# Shaping an antibody Fv to an acidic face of a mycobacterial universal stress protein

An acidic surface with small nonpolar patches poses a double problem: a binder must accommodate the carboxylates while fitting closely over side chains that offer little to grip. The site considered here, on a universal stress family protein from Mycobacterium, was of this kind, with a helix rich in aspartate, glutamate and alanine lying beside a β-strand. All complexes were modelled, and every binding outcome was a prediction, not a measurement.

Target sequence: MSVVVGYLAGRVGPSALQLAVRMARTLNTSLRVATIVPKPWLPGSLTQPDYEQWADELAADSAAEAQRYLRKVSDGVEVSYLHHEHRSVSGGLIEVVEEAHAEMLVLGSFPSGRRARVLIGSTADWLLHSSPVPVAISLASTTPTPAG

Starting Fv: VH: EVQLQESGPSLVKPSQTLSLTCSVTGDSVTRDDWSWIRKFPGNKLEYMGYITYSGGTTYHPSLKSRISITRDTSKNQYYLQLNSVTTEDTATYYCASGNLSVWGAGTTVTVSS VL: DIVLTQSPATLSVTPGDSVSLSCRASQSIDTRLHWYQQKSHESPRLLIKYSLLLESGIPSRFSGSGSGTDFTLSINSVETEDFGMYFCQQSQQTIYTFGGGTKLEIK

In silico complex, binder last:
Amino acid sequence: MSVVVGYLAGRVGPSALQLAVRMARTLNTSLRVATIVPKPWLPGSLTQPDYEQWADELAADSAAEAQRYLRKVSDGVEVSYLHHEHRSVSGGLIEVVEEAHAEMLVLGSFPSGRRARVLIGSTADWLLHSSPVPVAISLASTTPTPAG
Amino acid sequence: EVQLQESGPSLVKPSQTLSLTCSVTGDSVTRDDWSWIRKFPGNKLEYMGYITYSGGTTYHPSLKSRISITRDTSKNQYYLQLNSVTTEDTATYYCASGNLSVWGAGTTVTVSS
Amino acid sequence: DIVLTQSPATLSVTPGDSVSLSCRASQSIDTRLHWYQQKSHESPRLLIKYSLLLESGIPSRFSGSGSGTDFTLSINSVETEDFGMYFCQQSQQTIYTFGGGTKLEIK
């Protein structure tokens, strides 16, 4: 059993990782940091080796960034990093949750527009209705201060 | 599911040319890069080189004068040719995908008189 | 060429122990370091790519860390199927190189 958190460098803030670590610690289970990489829908100019390299580098960058944040706060929690290629973020996260037999899915949120409030995106809204496990959402400030 | 299988002789005499075939199933040889790797007695692995999806090749500098990697897109195969072999070329030879995520079963080649 | 030095050469453990295997690069390779397992009479199996990323189908007791020149493969609670050879490989250069391997064996 594990907690899964979706993470993508530059798109998801560190507060999602912090919440995920707390949930994994509370549930006495491991944490899986999953990056969902867009899967090409149609044949195009991007070849298989070029796509694979791009996907791996995006996932590697995301995992390295997540590890830098988690190194300071993940004591006593086993953390693994993975990526999954999928046409949709929500579909990819559900597949990861099912394969891992996860207990919980953790998401971050993005600030929306000019409002002070953070809005739940269509991906998070869809997951709240479709997830086979409890979903926790970290709401972050619109003015993040880098942790290190 | 991509699968790779090596085939070729298990015994080659010194100074001859070693020729191996890798048969690719589950994907087209034109859709990825493809590698040859060998493992010497004593568990040392050496990356020999690769052929790209477009047919370009790159080789290990120590082998450059005697190695050739080619492909036949109609048979969905790619090939290793190593000229002027010596007993030091005795190894298990593997074909693999370009990112080394999928490997063949390997074929052991002994170079002996 | 980038030289990868693995240590220890042999690691003897009892199932249930947790272990760490080291790979050191002769120059910085960022995170372009990959880990493979090879059991007797089998081909190598990719475990970890880009230092951290667990390959699909690999148990989560395997994990990786490190960047630059110092890299670690960790196995939490070794199982009997984990015994065998472990290799690191760099992809910073066009021609890849492998470490000399660590043999994980039963005590």
């Amino acid at each position: 059993m594990s907690v899964v958190v979706g993470y993508l460098a530059g798109r998801v803030g560190p507060s999602a990782l912090q919440l995920a670590v707390r949930m994994a610690r509370t549930l006495n289970t491991s944490l899986r940091v999953a990056t969902i990489v867009p899967k090409p829908w149609l044949p195009g100019s991007l070849t298989q080796p070029d796509y694979e390299q791009w996907a791996d580098e995006l996932a590697a960058d995301s995992a390295a960034e997540a590890q830098r944040y988690l190194r300071k706060v993940s004591d006593g929690v086993e953390v693994s990093y993975l990526h999954h290629e999928h046409r949709s973020v929500s579909g990819g996260l559900i597949e990861v949750v099912e394969e891992a037999h996860a207990e919980m899915l953790v998401l971050g949120s993005f600030p929306s527009g000019r409002r002070a409030r953070v809005l739940i995106g269509s991906t998070a809204d869809w997951l709240l209705h479709s997830s086979p496990v409890p979903v926790a959402i970290s709401l972050a400030s619109t003015t993040p201060t880098p942790a290190g | 599911e991509v699968q790779l299988q090596e085939s070729g002789p298990s015994l080659v005499k010194p100074s001859q040319t070693l020729s191996l075939t890798c048969s690719v199933t589950g994907d087209s040889v034109t859709r990825d890069d493809w590698s040859w790797i060998r493992k010497f007695p004593g568990n040392k692995l050496e990356y020999m080189g690769y052929i790209t999806y477009s047919g370009g090749t790159t080789y290990h500098p120590s082998l450059k004068s005697r190695i050739s990697i080619t492909r036949d897109t109609s048979k969905n195969q790619y090939y290793l040719q190593l000229n002027s072999v010596t007993t030091e070329d005795t190894a298990t030879y593997y074909c693999a995908s370009g990112n080394l995520s999928v490997w063949g079963a390997g074929t052991t080649v002994t170079v002996s008189s | 060429d980038i030289v990868l030095t693995q240590s220890p050469a042999t690691l003897s453990v009892t199932p249930g122990d947790s272990v760490s295997l080291s790979c050191r690069a002769s120059q910085s390779i960022d995170t372009r370091l990959h880990w493979y397992q090879q059991k007797s009479h089998e081909s190598p199996r990719l475990l970890i790519k880009y230092s951290l990323l667990l390959e699909s189908g690999i148990p989560s007791r395997f994990s990786g860390s490190g960047s630059g020149t110092d890299f670690t493969l960790s196995i939490n609670s070794v199982e009997t199927e984990d015994f065998g050879m472990y290799f690191c490989q760099q992809s910073q250069q066009t021609i890849y190189t492998f470490g000399g391997g660590t043999k994980l064996e039963i005590k």

Residues are numbered sequentially along each chain, not by an antibody numbering scheme. Each trial was compared with the baseline, the best design up to that point.

In the starting model, the light-chain CDR-L2 loop supplied most of the interface. Its Tyr50, Leu52 and Leu53 covered the target helix between Asp56 and Gln67, while the backbone of its Leu54 hydrogen-bonded to that of target Tyr81 on the strand. Light-chain Lys49 formed a salt bridge with target Asp56. Heavy-chain Asp33 and Tyr53 rested against target Pro49, and heavy-chain Asp32 lay near target Glu52.

## 1. Light-chain p.Gln93Ser

Per the model, light-chain p.Gln93Ser probably left recognition of the target intact, and the baseline stood. Neither glutamine nor serine at this CDR-L3 position made a steady contact, so shortening the side chain presumably cost nothing. A hydrogen bond appeared elsewhere, between light-chain Asn76 and target Glu78, but brought no evident benefit.

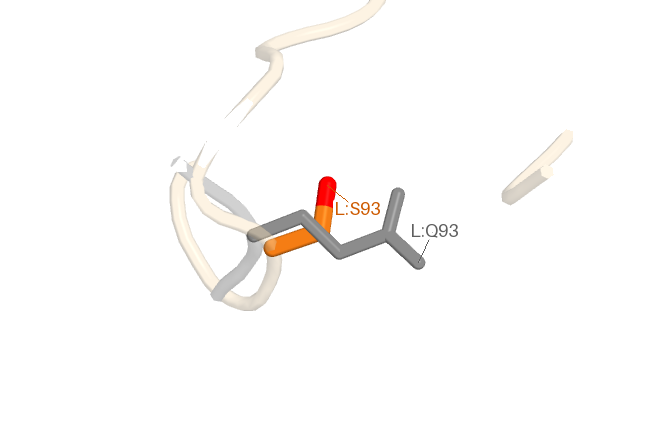
Light-chain p.Gln93Ser, with the old side chain in gray and the new in orange; target residues, blue in these close-ups, are too distant to be drawn here. Throughout, dashed lines are the polar contacts of just the one model drawn; only those that persist from model to model count as bonds in the text.

## 2. Heavy-chain p.Asp32Asn

For heavy-chain p.Asp32Asn, the predicted binding verdict was favorable, and the variant became the baseline. The CDR-H1 aspartate had placed its negative charge close to target Glu52. Asparagine, similar in size but neutral, only grazed target Gln48, Pro49 and Glu52. The gain therefore probably came from relieving repulsion without adding bulk.

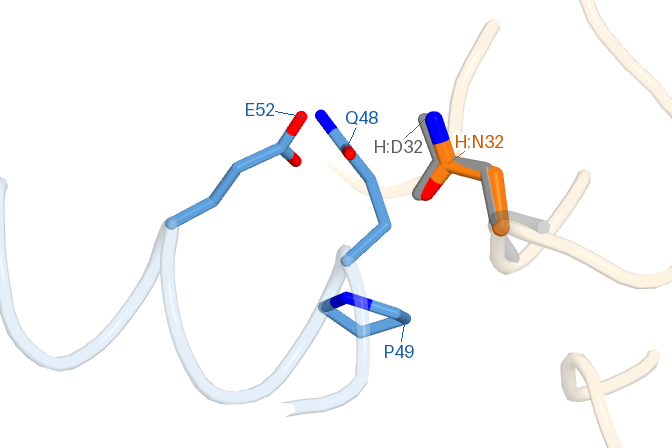
Heavy-chain p.Asp32Asn, shown with target Gln48, Pro49 and Glu52.

## 3. Light-chain p.Leu53Phe

Predicted binding after light-chain p.Leu53Phe deteriorated sharply, and the mutation was dropped. The CDR-L2 leucine had nestled between target Ala59 and Ala60 on the helix and Tyr81 and Leu82 on the strand. With phenylalanine, the model could not place the binder reliably. A larger, rigid ring may not have fitted that space, although the uncertain structure could not confirm this.

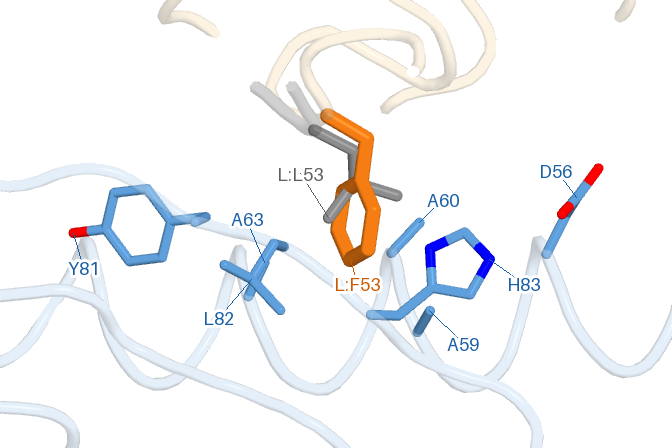
Light-chain p.Leu53Phe, shown with target residues including Ala59, Ala60, Tyr81 and Leu82.

## 4. Light-chain p.Tyr50His

Swapping in light-chain p.Tyr50His was expected to leave the Fv a much weaker binder, so tyrosine stayed. Both rings lay against target Asp56 and Ala60, and the contacts alone did not explain the loss. One possibility was that the smaller, more polar imidazole covered the helix less effectively from this CDR-L2 position.

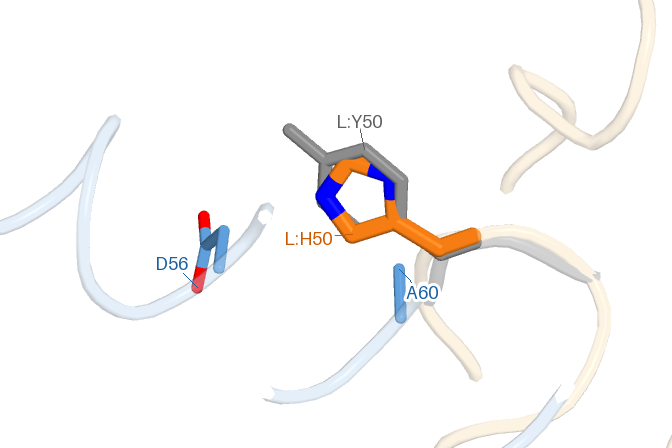
Light-chain p.Tyr50His, shown with target Asp56 and Ala60.

## 5. Heavy-chain p.Arg31Glu / light-chain p.Leu54Phe

The modelled effect of heavy-chain p.Arg31Glu / light-chain p.Leu54Phe was strongly unfavorable for binding, and neither mutation was kept. The CDR-H1 arginine had only brushed target Gln48 and Pro49, whereas the CDR-L2 leucine had made the backbone hydrogen bond to target Tyr81. The double mutant gave no trustworthy binding geometry. Added negative charge near an acidic surface and added bulk beside the strand were both plausible causes, which this trial could not separate.

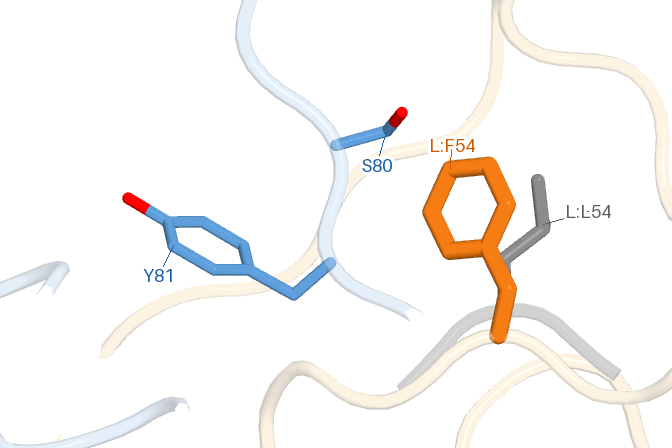
The light-chain p.Leu54Phe mutation of the pair, shown with target Ser80 and Tyr81.

## 6. Light-chain p.Leu54Phe

Per the model, light-chain p.Leu54Phe alone probably impaired recognition severely, and the baseline was unchanged. The arrangement that had paired this residue's backbone with target Tyr81 again gave way to an uncertain one. Phenylalanine was thus sufficient to account for the preceding result, leaving the effect of heavy-chain p.Arg31Glu unknown.

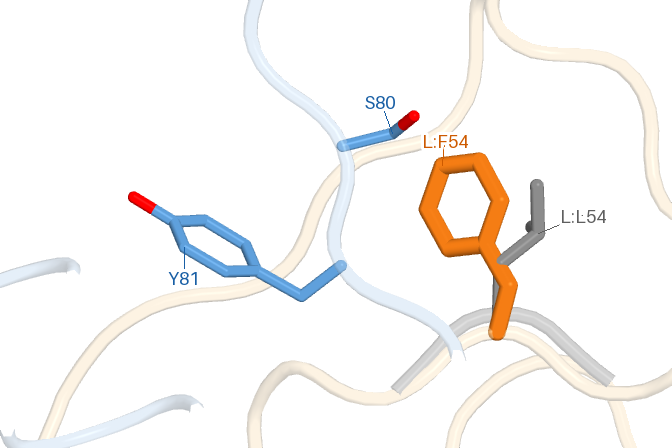
Light-chain p.Leu54Phe as a single mutation, shown with target Ser80 and Tyr81.

## 7. Light-chain p.Leu54Tyr

For light-chain p.Leu54Tyr, the computed binding verdict was strongly unfavorable, and leucine was retained. As with phenylalanine, no dependable placement emerged. Both aromatic residues have the backbone groups needed to bond with target Tyr81, so the ring was the likely difficulty. A side chain can matter even when its contact runs through the backbone, perhaps by setting the loop's shape or its closeness to the strand.

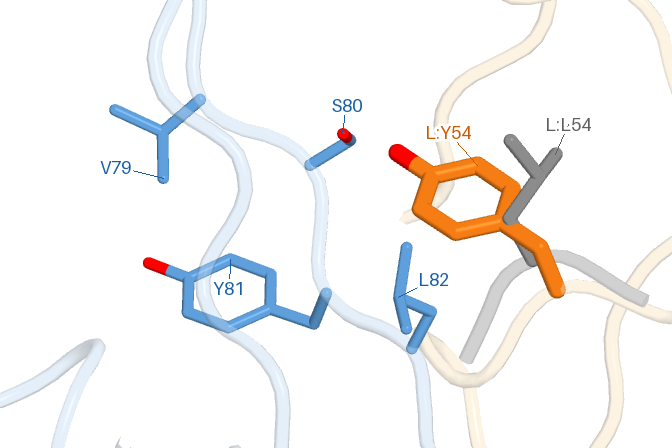
Light-chain p.Leu54Tyr laid onto the earlier design's pose, shown with target Val79, Ser80, Tyr81 and Leu82.

## 8. Heavy-chain p.Ser54Gly / light-chain p.Thr31Leu

Predicted binding after heavy-chain p.Ser54Gly / light-chain p.Thr31Leu improved, and both mutations entered the baseline. The heavy-chain position, in CDR-H2, made no steady contact before or after. In CDR-L1, threonine had also lacked a steady contact, but the longer leucine reached target Ala60. Meanwhile, light-chain Leu52 lost touch with target Gln67. Covering the alanine methyl group with a nonpolar side chain offered a reasonable explanation, but glycine might also have altered its own loop, and neither mutation was tested alone.

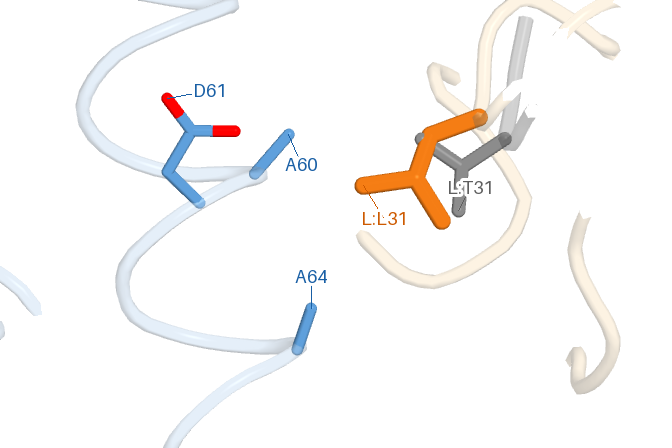
The light-chain p.Thr31Leu mutation of the pair, shown with target Ala60, Asp61 and Ala64.

## 9. Heavy-chain p.Asn32Phe / light-chain p.Leu31Ile

Introducing heavy-chain p.Asn32Phe / light-chain p.Leu31Ile was expected to make the Fv a far weaker binder, and the pair was set aside. The asparagine had scarcely reached target Pro49, whereas phenylalanine pressed against target Gln48 and Glu52. Isoleucine preserved the contact with target Ala60, and light-chain Leu52 regained target Gln67. More contact was evidently no guarantee of a better design. A nonpolar ring may have suited those polar neighbors poorly, but the loss could not be assigned to either mutation.

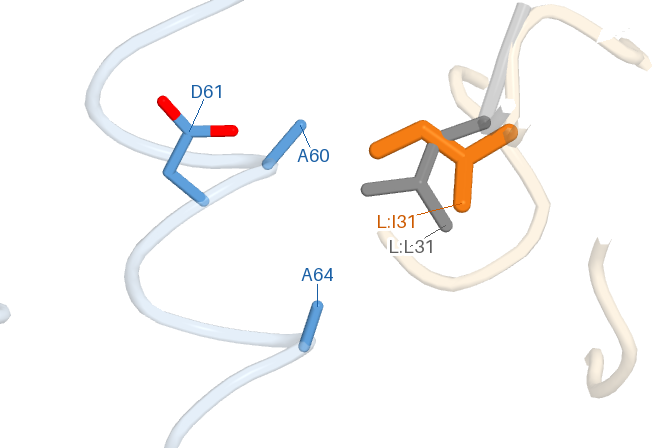
The light-chain p.Leu31Ile mutation of the pair, shown with target Ala60, Asp61 and Ala64.

## 10. Light-chain p.Arg32Pro

The modelled effect of light-chain p.Arg32Pro was highly unfavorable for binding, so arginine remained. In the baseline, this CDR-L1 residue formed a salt bridge with target Glu57. Proline made no steady contact, the binder shifted, and light-chain Tyr50 also lost its contact with that glutamate. Removal of the complementary charge probably contributed, although proline's constraint on the backbone may have disturbed the loop as well.

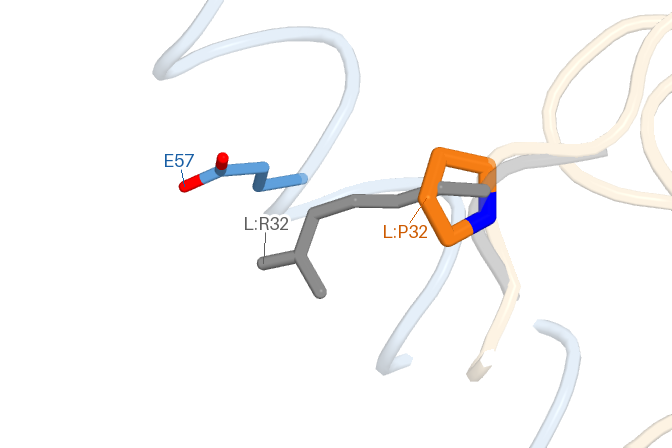
Light-chain p.Arg32Pro, shown with target Glu57.

## 11. Heavy-chain p.Arg31Phe

Per the model, heavy-chain p.Arg31Phe probably left recognition about the same, and it was not carried forward. Arginine and phenylalanine both merely skimmed target Gln48 and Pro49. Unlike the arginine of the preceding trial, this one had no salt bridge to lose, which probably explained the tolerance.

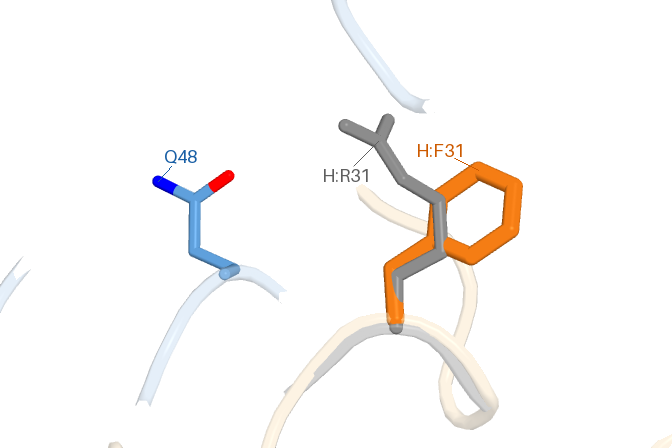
Heavy-chain p.Arg31Phe, shown with target Gln48.

## 12. Heavy-chain p.Asp33Asn

For heavy-chain p.Asp33Asn, the predicted binding verdict was favorable, and the variant became the baseline. Both side chains at this CDR-H1 position rested on target Pro49, so no new contact accounted for the gain. A neutral amide was plausibly easier than a carboxylate to place against proline, particularly with target Asp50 and Glu52 nearby in the helix.

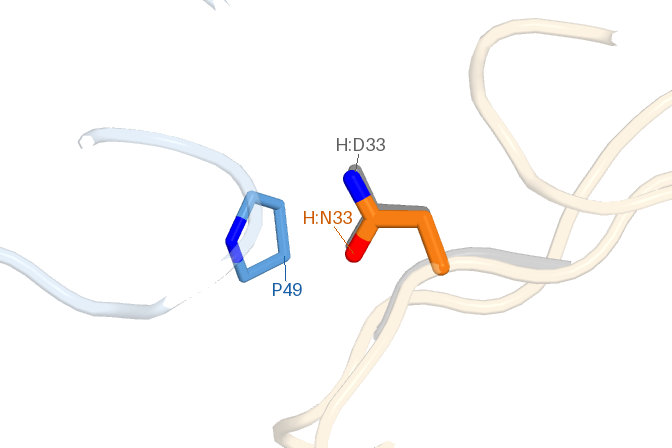
Heavy-chain p.Asp33Asn, shown with target Pro49.

## 13. Light-chain p.Leu31Ile

Computed binding after light-chain p.Leu31Ile deteriorated, and leucine was kept. Both isomers touched target Ala60, but the variant lost a hydrogen bond that the baseline had between light-chain Asn76 and target Glu78. Isoleucine branches closer to the backbone and may have seated the binder differently. The loss was milder than in trial 9, hinting that heavy-chain Phe32 had added a penalty there, although the baselines differed.

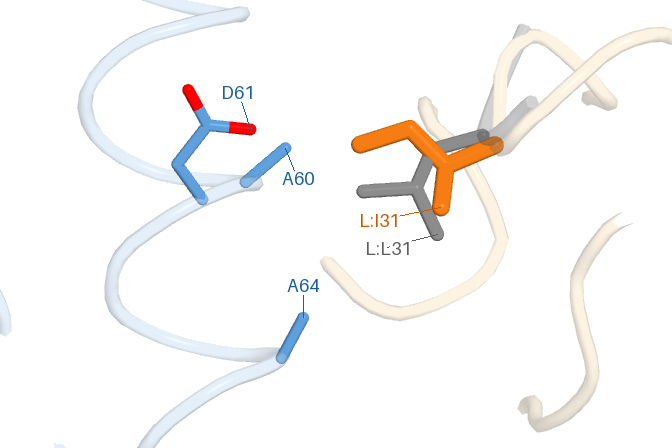
Light-chain p.Leu31Ile as a single mutation, shown with target Ala60, Asp61 and Ala64.

## 14. Light-chain p.Lys49Tyr

Swapping in light-chain p.Lys49Tyr was expected to leave the Fv a weaker binder, and the baseline stood. The framework lysine had both leaned on target Asp56 and formed a salt bridge with it. Tyrosine stayed against the aspartate and also reached target His83, with which it made a hydrogen bond. That neutral interaction apparently did not repay the lost charge pair.

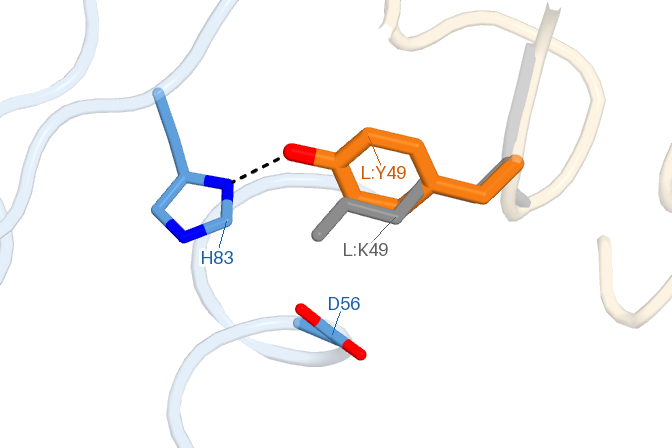
Light-chain p.Lys49Tyr, shown with target Asp56 and His83.

## The resulting design

The best design was that of trial 12, carrying heavy-chain p.Asp32Asn / p.Asp33Asn / p.Ser54Gly and light-chain p.Thr31Leu. It was predicted to bind far better than the starting Fv, and its interface was modelled with confidence.

Final Fv: VH: EVQLQESGPSLVKPSQTLSLTCSVTGDSVTRNNWSWIRKFPGNKLEYMGYITYGGGTTYHPSLKSRISITRDTSKNQYYLQLNSVTTEDTATYYCASGNLSVWGAGTTVTVSS VL: DIVLTQSPATLSVTPGDSVSLSCRASQSIDLRLHWYQQKSHESPRLLIKYSLLLESGIPSRFSGSGSGTDFTLSINSVETEDFGMYFCQQSQQTIYTFGGGTKLEIK

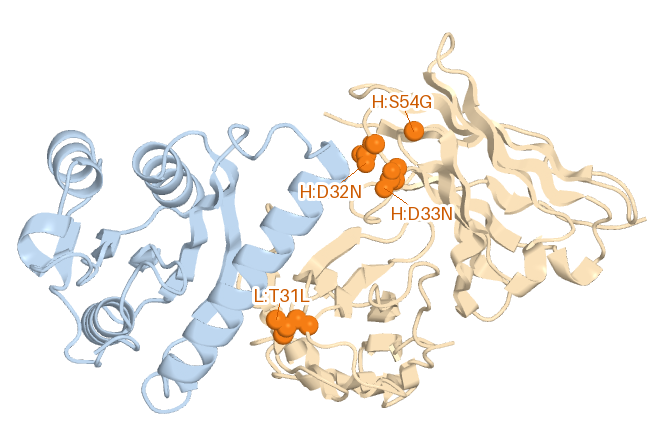
The whole final complex, with the target in pale blue, the binder in pale orange and side chains that differ from the start as orange spheres.

## What the target wants from a binder

The predictions favored an interface carried mainly by the light chain. Its Lys49 and Arg32 supplied positive charges for target Asp56 and Glu57, and its Tyr50 laid a large ring along the helix. Leucine was preferred at light-chain position 31 over target Ala60, at 53 between helix and strand, and at 54, where the backbone bonded to target Tyr81. Other contacts were present but never tested directly: light-chain Leu52 on target Ala63 and Ala64, light-chain Ser60 and Asn76 hydrogen-bonding to target Glu78, and heavy-chain Tyr53 on target Thr47 and Pro49.

Near target Pro49 and Glu52, the models favored neutral asparagines over aspartates at heavy-chain positions 32 and 33. In the light chain, they argued against aromatic rings at 53 and 54, histidine at 50, isoleucine at 31, and giving up either salt bridge.